The target is a winged helix-turn-helix transcriptional regulator from a Phycisphaerae bacterium, possibly one domain of the full protein.

Target sequence: MKPSRRERNSAAGVQPIVARRGHQGGADEFAMIFVALGESTRLAIMQLLPRQAVCKDMYNVVELAQELGLTQPTVSHHLKLLREARLVKCRRQCNSLYFYVNQPAVLRWMAETKKRFGCC

The binder is a nanobody, starting as: QVQLQESGGGLVQAGGSLRLSCAASGSTSSIKAMGWYRQAPGKEREFVAGILSDDRTTYADSVKGRFTISRDNDTVYLQMNSLKPEDTAVYYCAASLGYGIRRRRGINYWGQGTQVTVSS

Predicted complex (target, then binder):
């Protein structure tokens, strides 16, 4: 009697293609974006930041804090959450980080939202 | 369209006070921030004070502790105390649709301006 290769490869070896896996790359990132945008200050930051890395239009933490009437640590905290969700990008200039919107990520999120929750 | 109308400018002695008013009319529900800029002779128009739609405030360093911005519905006020000859300028009401009140490029609507003159 040979080793039961059948038990190793039979039903347990064939994993069905399930819809939960269809959201793998988008599902976790998709949910993180809603968490990141579910706060009024982070929404204001996203509206304030430019959609492209144009030097005159980008903001650093100090400038954002001044615009929003917030402390630098508070703004830095919000920017960290937005960066972790890949909603903002930064560039280093003169020893300071300047921020702008990751517009392709926003557009992908908007398209995915419409696909999942739209009527048609 | 938004129209901004300033009032309350005038002549005052150093150390005195003035209160400026700016009434916004038209499509005001889209305004995210309002504020004041000033332009002294021979100088560029510069930011003075701003108030966000959630009533958070931001000030130029040169006026902190002396000027107070406030809002009542669609009217914004600038209380100017301890006035100095250096505060002499035309004061302009400004409105932004996108939170960028501290930068001229973020301003969508301007008032006509009101003269403030501080004599020594």
């Amino acid at each position: 009697m040979k080793p039961s290769r059948r038990e190793r490869n039979s039903a347990a070896g064939v994993q069905p293609i399930v819809a939960r896996r269809g959201h793998q790359g988008g599902a976790d990132e998709f949910a993180m974006i809603f968490v990141a945008l579910g706060e009024s200050t982070r929404l204001a930051i996203m509206q304030l930041l430019p959609r492209q890395a144009v030097c005159k239009d980008m903001y650093n933490v100090v400038e954002l804090a001044q615009e929003l009437g917030l402390t630098q640590p508070t703004v830095s905290h919000h920017l960290k959450l937005l960066r972790e969700a890949r909603l903002v990008k930064c560039r280093r200039q003169c020893n300071s980080l300047y921020f702008y919107v990751n517009q392709p990520a926003v557009l992908r999120w908007m398209a995915e939202t419409k696909k999942r929750f739209g009527c048609c | 369209q938004v129209q901004l109308q300033e009032s309350g400018g005038g002549l005052v002695q150093a150390g005195g006070s003035l209160r400026l008013s700016c009434a916004a009319s038209g499509s005001t529900s889209s305004i995210k921030a309002m504020g004041w800029y000033r332009q002294a002779p021979g100088k560029e128009r510069e930011f003075v004070a701003g108030i966000l739609s959630d009533d958070r405030t931001t000030y130029a360093d040169s006026v902190k502790g002396r000027f107070t911005i406030s809002r009542d519905n669609d009217t914004v006020y600038l209380q100017m105390n301890s006035l100095k000859p250096e505060d002499t300028a035309v004061y302009y009401c400004a409105a932004s649709l996108g939170y960028g009140i501290r930068r001229r490029r973020g301003i969508n609507y301007w008032g006509q301006g009101t003269q403030v003159t501080v004599s020594s």

The target site is largely helical, with a mostly nonpolar patch at Ala44, Gln47 and Leu48, and a stretch from Lys56 to Gly69 carrying the acidic Asp57, Glu63 and Glu67. The nanobody meets it through CDR2 and CDR3. Numbering is sequential along each chain, not by an antibody scheme. All structures and binding changes here come from a model's predictions rather than from measurement.

## Trial 1: R56Q/R103N

With R56Q/R103N, predicted binding is far weaker than for the starting design, our first incumbent. Binder Arg56, in CDR2, rests against target Leu70. Binder Arg103, in CDR3, pairs with the target's Glu63, lies against its Tyr59 and hydrogen-bonds to its backbone at Lys56 and Met58. Shorter, neutral amides probably cannot sustain this network, though the variant has no reliable placement to inspect.

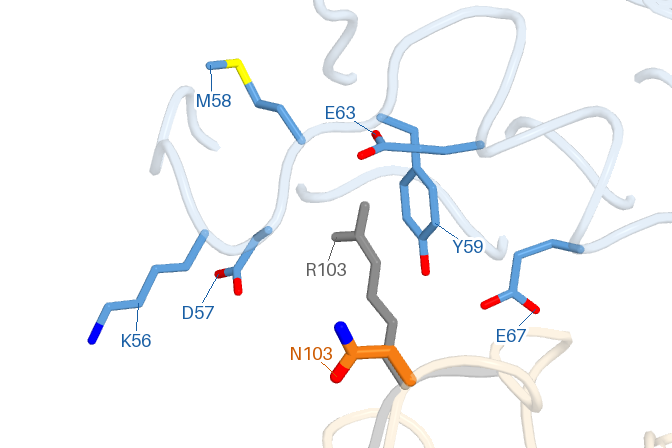
R103N laid onto the incumbent's pose near target Lys56, Met58, Tyr59 and Glu63, with the old side chain gray, the new orange and target residues blue. Each close-up shows one of several predicted models, with close polar atoms joined by dashes; only those that persist from model to model count as bonds in the text.

## Trial 2: R102K/R105L

R102K/R105L ranks far lower. In the incumbent's CDR3, Arg102 lies along target Gln66 and Glu67, while Arg105 holds target Asp57 by a salt bridge and a hydrogen bond to its backbone. A leucine side chain can supply neither, but the new pose is uncertain and either edit could contribute.

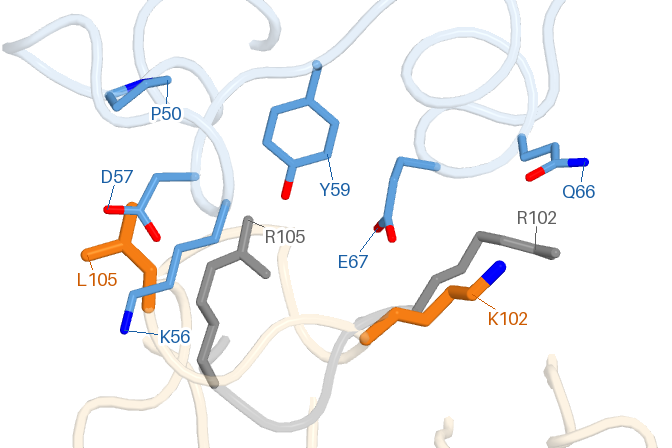
R102K/R105L beside target Asp57, Gln66 and Glu67.

## Trial 3: R105H

Computed binding goes down with R105H. Histidine is shorter than arginine and mostly neutral, so it is probably a poorer partner for target Asp57. The model does not settle on a replacement arrangement.

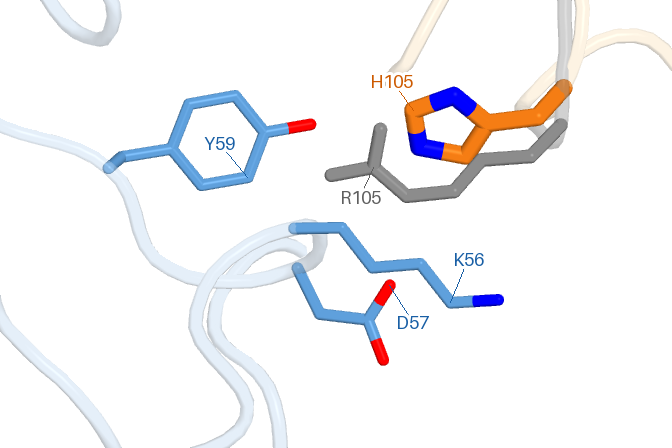
R105H beside target Lys56, Asp57 and Tyr59.

## Trial 4: G100Y/R105H

G100Y/R105H is predicted to destabilize the complex greatly. Binder Gly100, in CDR3, only grazes target Leu48, Tyr59 and Glu67. The drop exceeds that for R105H alone, suggesting that tyrosine adds a cost, perhaps through crowding, although its placement is unreliable.

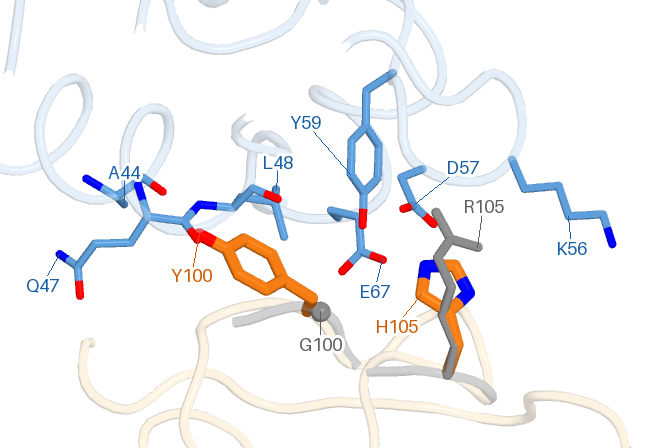
G100Y/R105H laid onto the incumbent's pose near target Leu48, Asp57, Tyr59 and Glu67.

## Trial 5: G100W

On its own, G100W makes predicted binding much weaker, leaving no dependable pose. The sparse contacts of binder Gly100 need not mean spare room: the loop may require a tiny residue here, or backbone angles that glycine adopts most easily.

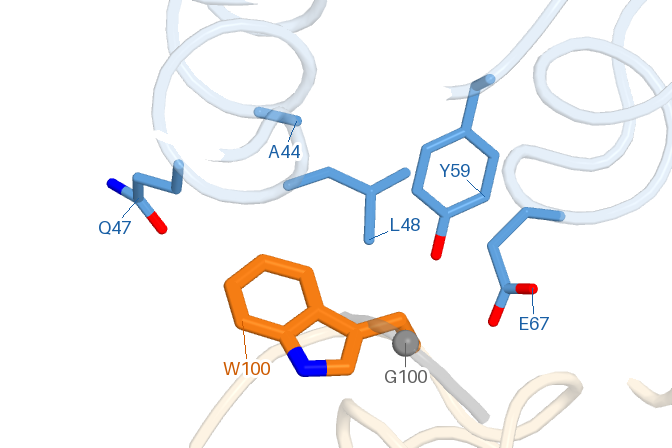
G100W among target Leu48, Tyr59 and Glu67.

## Trial 6: R102K/R103K

Computed binding falls sharply with R102K/R103K. Both binder positions stay positive, yet the model cannot place the variant with confidence. Charge alone seems insufficient near target Glu63 and Glu67; lysine lacks the flat guanidinium group that lets arginine donate hydrogen bonds across a broad edge.

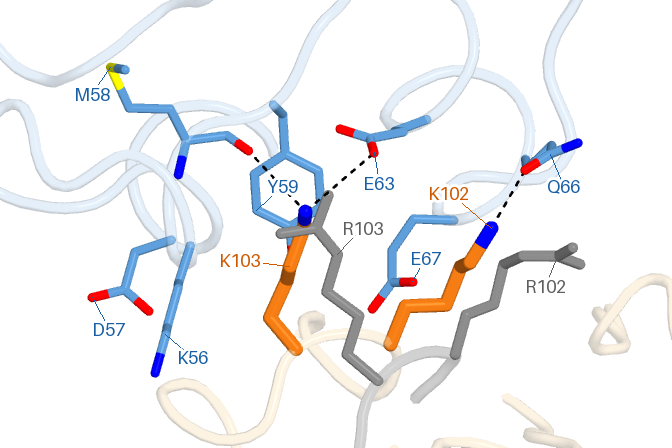
R102K/R103K near target Tyr59, Glu63, Gln66 and Glu67.

## Trial 7: T58P

T58P ranks far below the incumbent. Binder Thr58, in CDR2, hydrogen-bonds to the backbone of target Gln66. Proline has neither a hydroxyl nor a backbone NH and restricts the chain, so it may remove that bond or distort CDR2. The resulting geometry is uncertain.

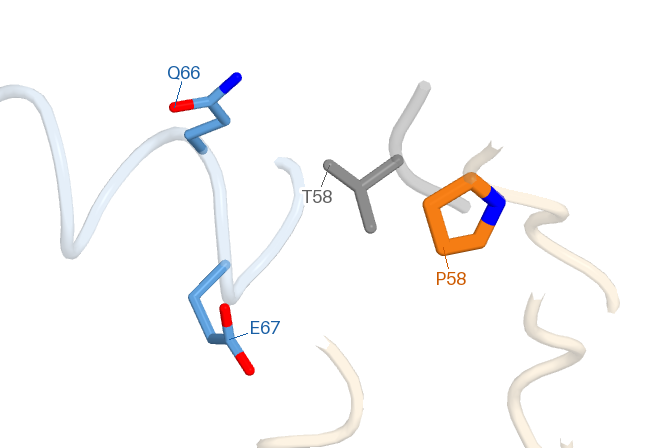
T58P beside target Gln66 and Glu67.

## Trial 8: R105L

Predicted binding is weaker with R105L. The pose is doubtful, but losing the salt bridge to target Asp57 is a likely cause. Since R102K/R105L falls further, lysine at binder position 102 appears to carry its own penalty, at least in that pairing.

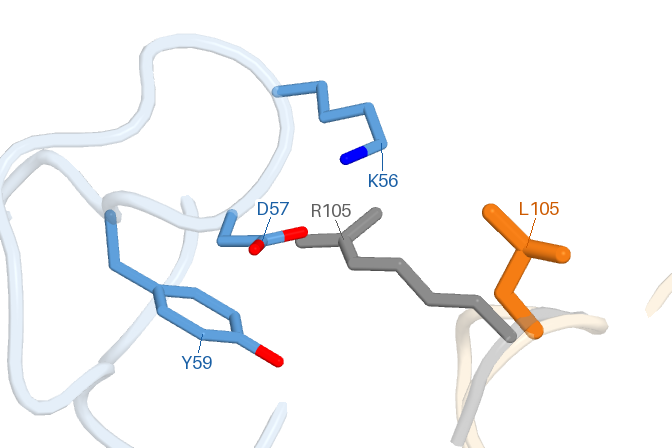
R105L beside target Lys56, Asp57 and Tyr59.

## Trial 9: S53W/G106Y

With S53W/G106Y, predicted binding is stronger. Neither original binder residue has a steady target contact. The new Tyr106, in CDR3, settles against target Leu48 and Tyr59, hydrogen-bonding to the former's backbone and to the latter. A ring with a hydroxyl suits this partly nonpolar surface. Binder Trp53, in CDR2, makes no lasting contact, but the edits are not tested separately. Both pass into the new incumbent.

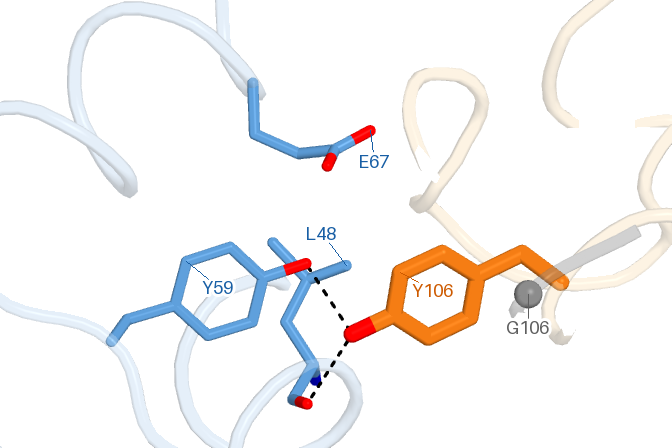
G106Y beside target Leu48, Tyr59 and Glu67.

## Trial 10: R56L/G100S

R56L/G100S ranks far lower than this new incumbent. There, binder Arg56 hydrogen-bonds to the backbone of target Leu68 and touches target Leu70. Leucine's side chain cannot make that bond, and even serine may disturb the loop at Gly100. Without a trustworthy pose, both explanations stay open.

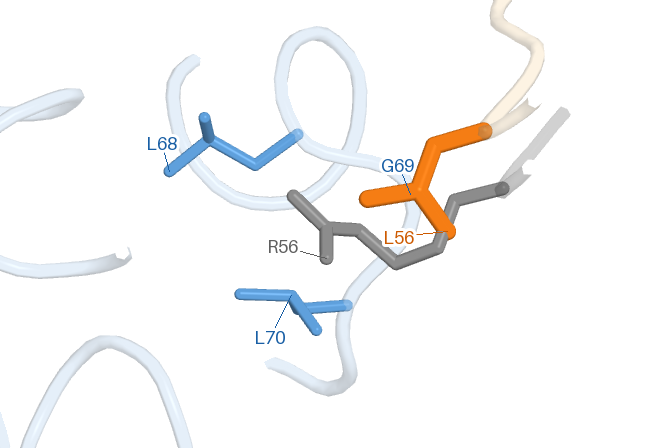
R56L beside target Leu68, Gly69 and Leu70.

## Trial 11: R56T/R102H

Computed binding drops steeply with R56T/R102H. Both replacements shorten the binder's reach, plausibly withdrawing position 56 from target Leu68 and Leu70, and position 102 from target Gln66 and Glu67. The new contacts cannot be read reliably.

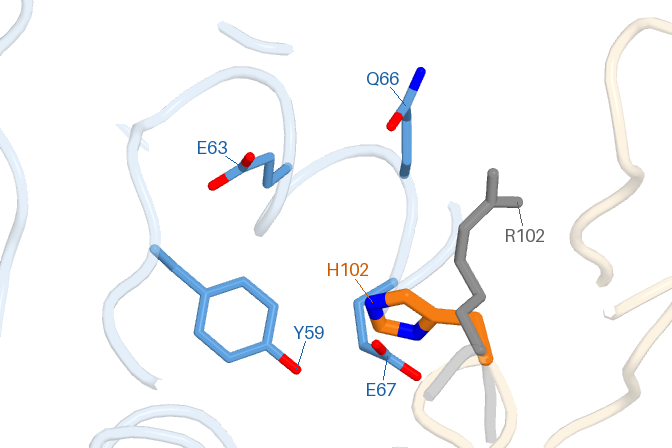
R102H laid onto the incumbent's pose near target Gln66 and Glu67.

## Trial 12: T58N

T58N is predicted to destabilize the complex. The binder residue still hydrogen-bonds to the target backbone, but at Glu67 instead of Gln66. That exchange does not itself explain the loss; threonine's branched shape may simply fit better.

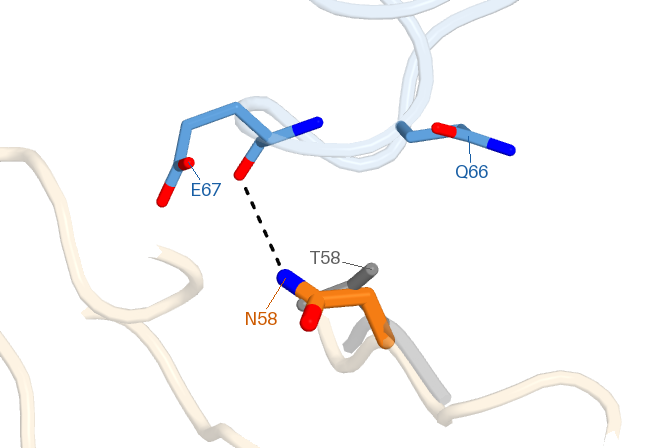
T58N beside target Gln66 and Glu67.

## Trial 13: Y99T/Y106K

Y99T/Y106K gives much weaker predicted binding. The binder's Tyr99 covers target Ala44, Gln47 and Leu48, and its Tyr106 covers target Leu48 and Tyr59. Removing both CDR3 rings probably leaves this patch poorly covered, though the model finds no convincing arrangement.

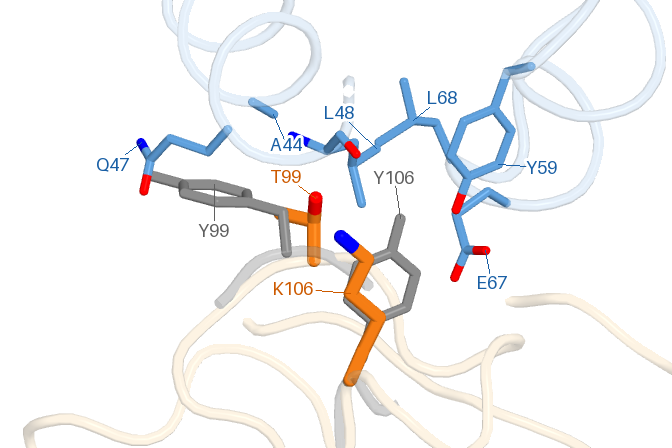
Y99T/Y106K laid onto the incumbent's pose near target Ala44, Gln47, Leu48 and Tyr59.

## Trial 14: G100D/R102S

The G100D/R102S variant ranks much lower, with an uncertain pose. Aspartate would bring bulk and negative charge near target Glu67, while serine would remove the long, positive side chain lying against it. Either could hurt on this acidic surface.

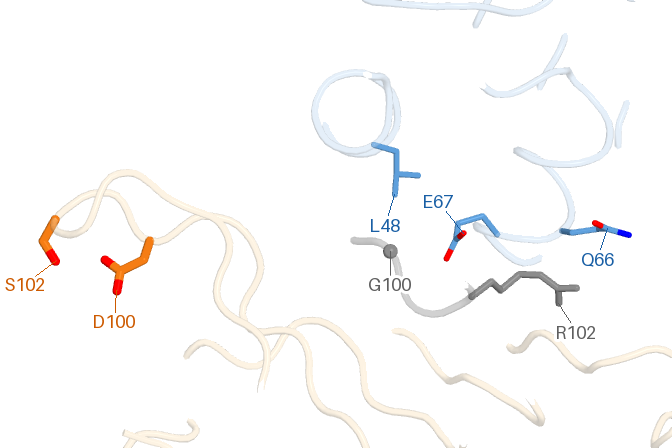
G100D/R102S laid onto the incumbent's pose near target Leu48, Gln66 and Glu67.

## Trial 15: R102N/R105Y

R102N/R105Y sends computed binding far down. The binder gives up the arginines facing target Glu67 and Asp57. Asparagine and tyrosine can hydrogen-bond but offer no positive charge, a plausible reason for the loss, although their placement is unresolved.

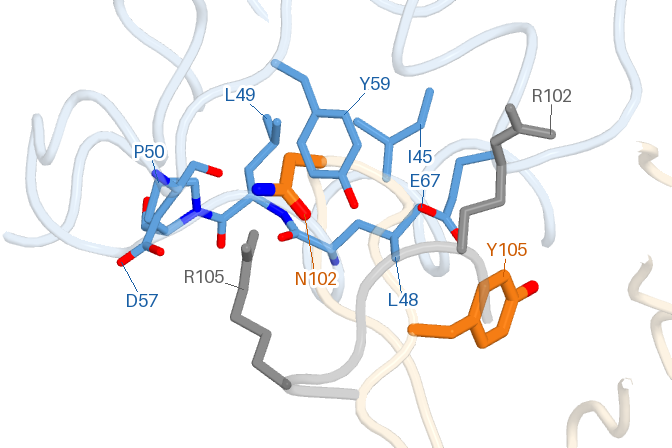
R102N/R105Y laid onto the incumbent's pose near target Leu48, Asp57, Tyr59 and Glu67.

## Trial 16: R56M/R105K

Predicted binding is far weaker with R56M/R105K. Binder Met56 only brushes target Leu68 and Gly69, losing arginine's hydrogen bond and its contact with target Leu70. Binder Lys105 keeps the salt bridge to target Asp57 but loses the packing and the bond to its backbone. Keeping that charge pair is evidently not enough in this combination.

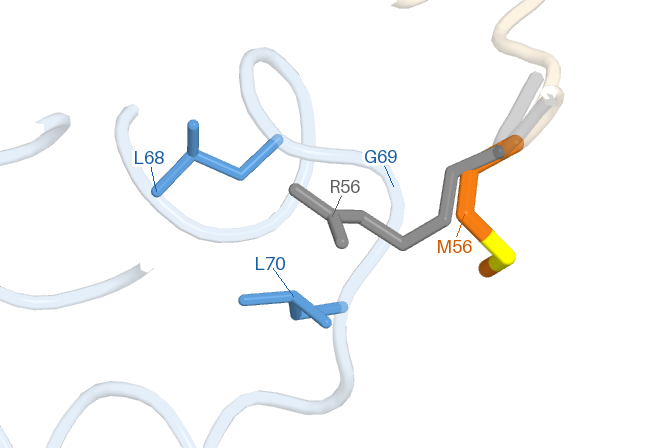
R56M beside target Leu68, Gly69 and Leu70.

## Trial 17: G98R

Computed binding goes up with G98R, which is carried forward. Binder Gly98, in CDR3, has no persistent contact, whereas Arg98 forms a salt bridge with target Asp57, probably improving the charge match.

The interface also shifts elsewhere. Binder Trp53 gains a hydrogen bond to target Gln47, Thr58 leans on target Glu67, and Arg105 bonds to the backbone of target Lys56. Meanwhile binder Leu52 leaves target Leu68, and Arg56 loses its bond to that residue's backbone and its contact with target Leu70. The gain may therefore reflect more than the salt bridge.

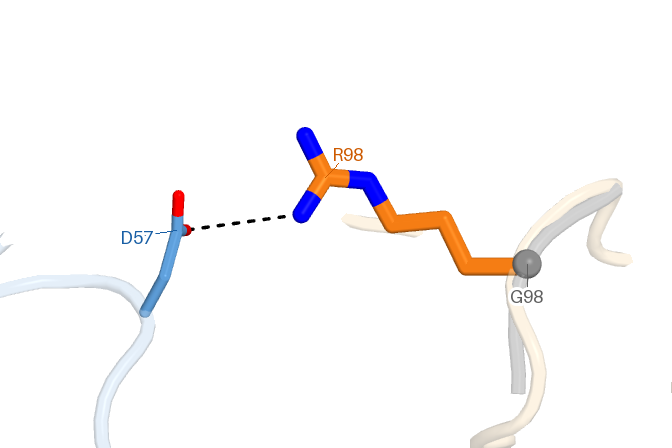
G98R beside target Asp57, with the previous binder laid onto the new pose.

## The final design

The best design combines S53W/G98R/G106Y. It ranks far higher than the start, and its interface is predicted with confidence.

Final sequence: QVQLQESGGGLVQAGGSLRLSCAASGSTSSIKAMGWYRQAPGKEREFVAGILWDDRTTYADSVKGRFTISRDNDTVYLQMNSLKPEDTAVYYCAASLRYGIRRRRYINYWGQGTQVTVSS

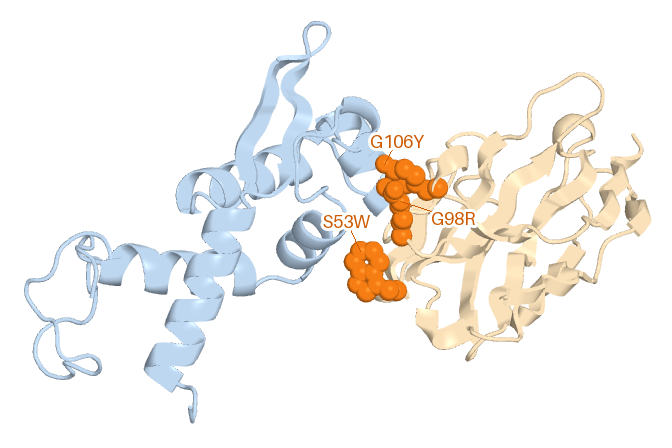
The final complex, with the target pale blue, the binder pale orange and side chains changed from the start as orange spheres.

## What this target wants

The predictions favor an arginine-rich CDR3 against the acidic stretch: binder Arg98 and Arg105 at target Asp57, Arg103 at target Glu63 and the nearby backbone, and Arg102 along target Gln66 and Glu67. The binder's backbone at Ile101 and Arg102 also bonds to target Glu67.

They also favor aromatics, with binder Trp53 and Tyr99 covering the target's Ala44, Gln47 and Leu48 patch. Binder Tyr106 ends up hydrogen-bonding to target Asp57 in place of its earlier contacts. In CDR2, threonine is preferred at 58 for the target Gln66 backbone, and Arg56 rests on target Leu68. Binder positions 53, 56, 99, 103 and 106 change only in paired edits, so their individual importance is less certain.

The predictions argue against replacing binder Gly100, especially with a bulky ring, putting proline at 58, or trading interface arginines for neutral residues or even lysine.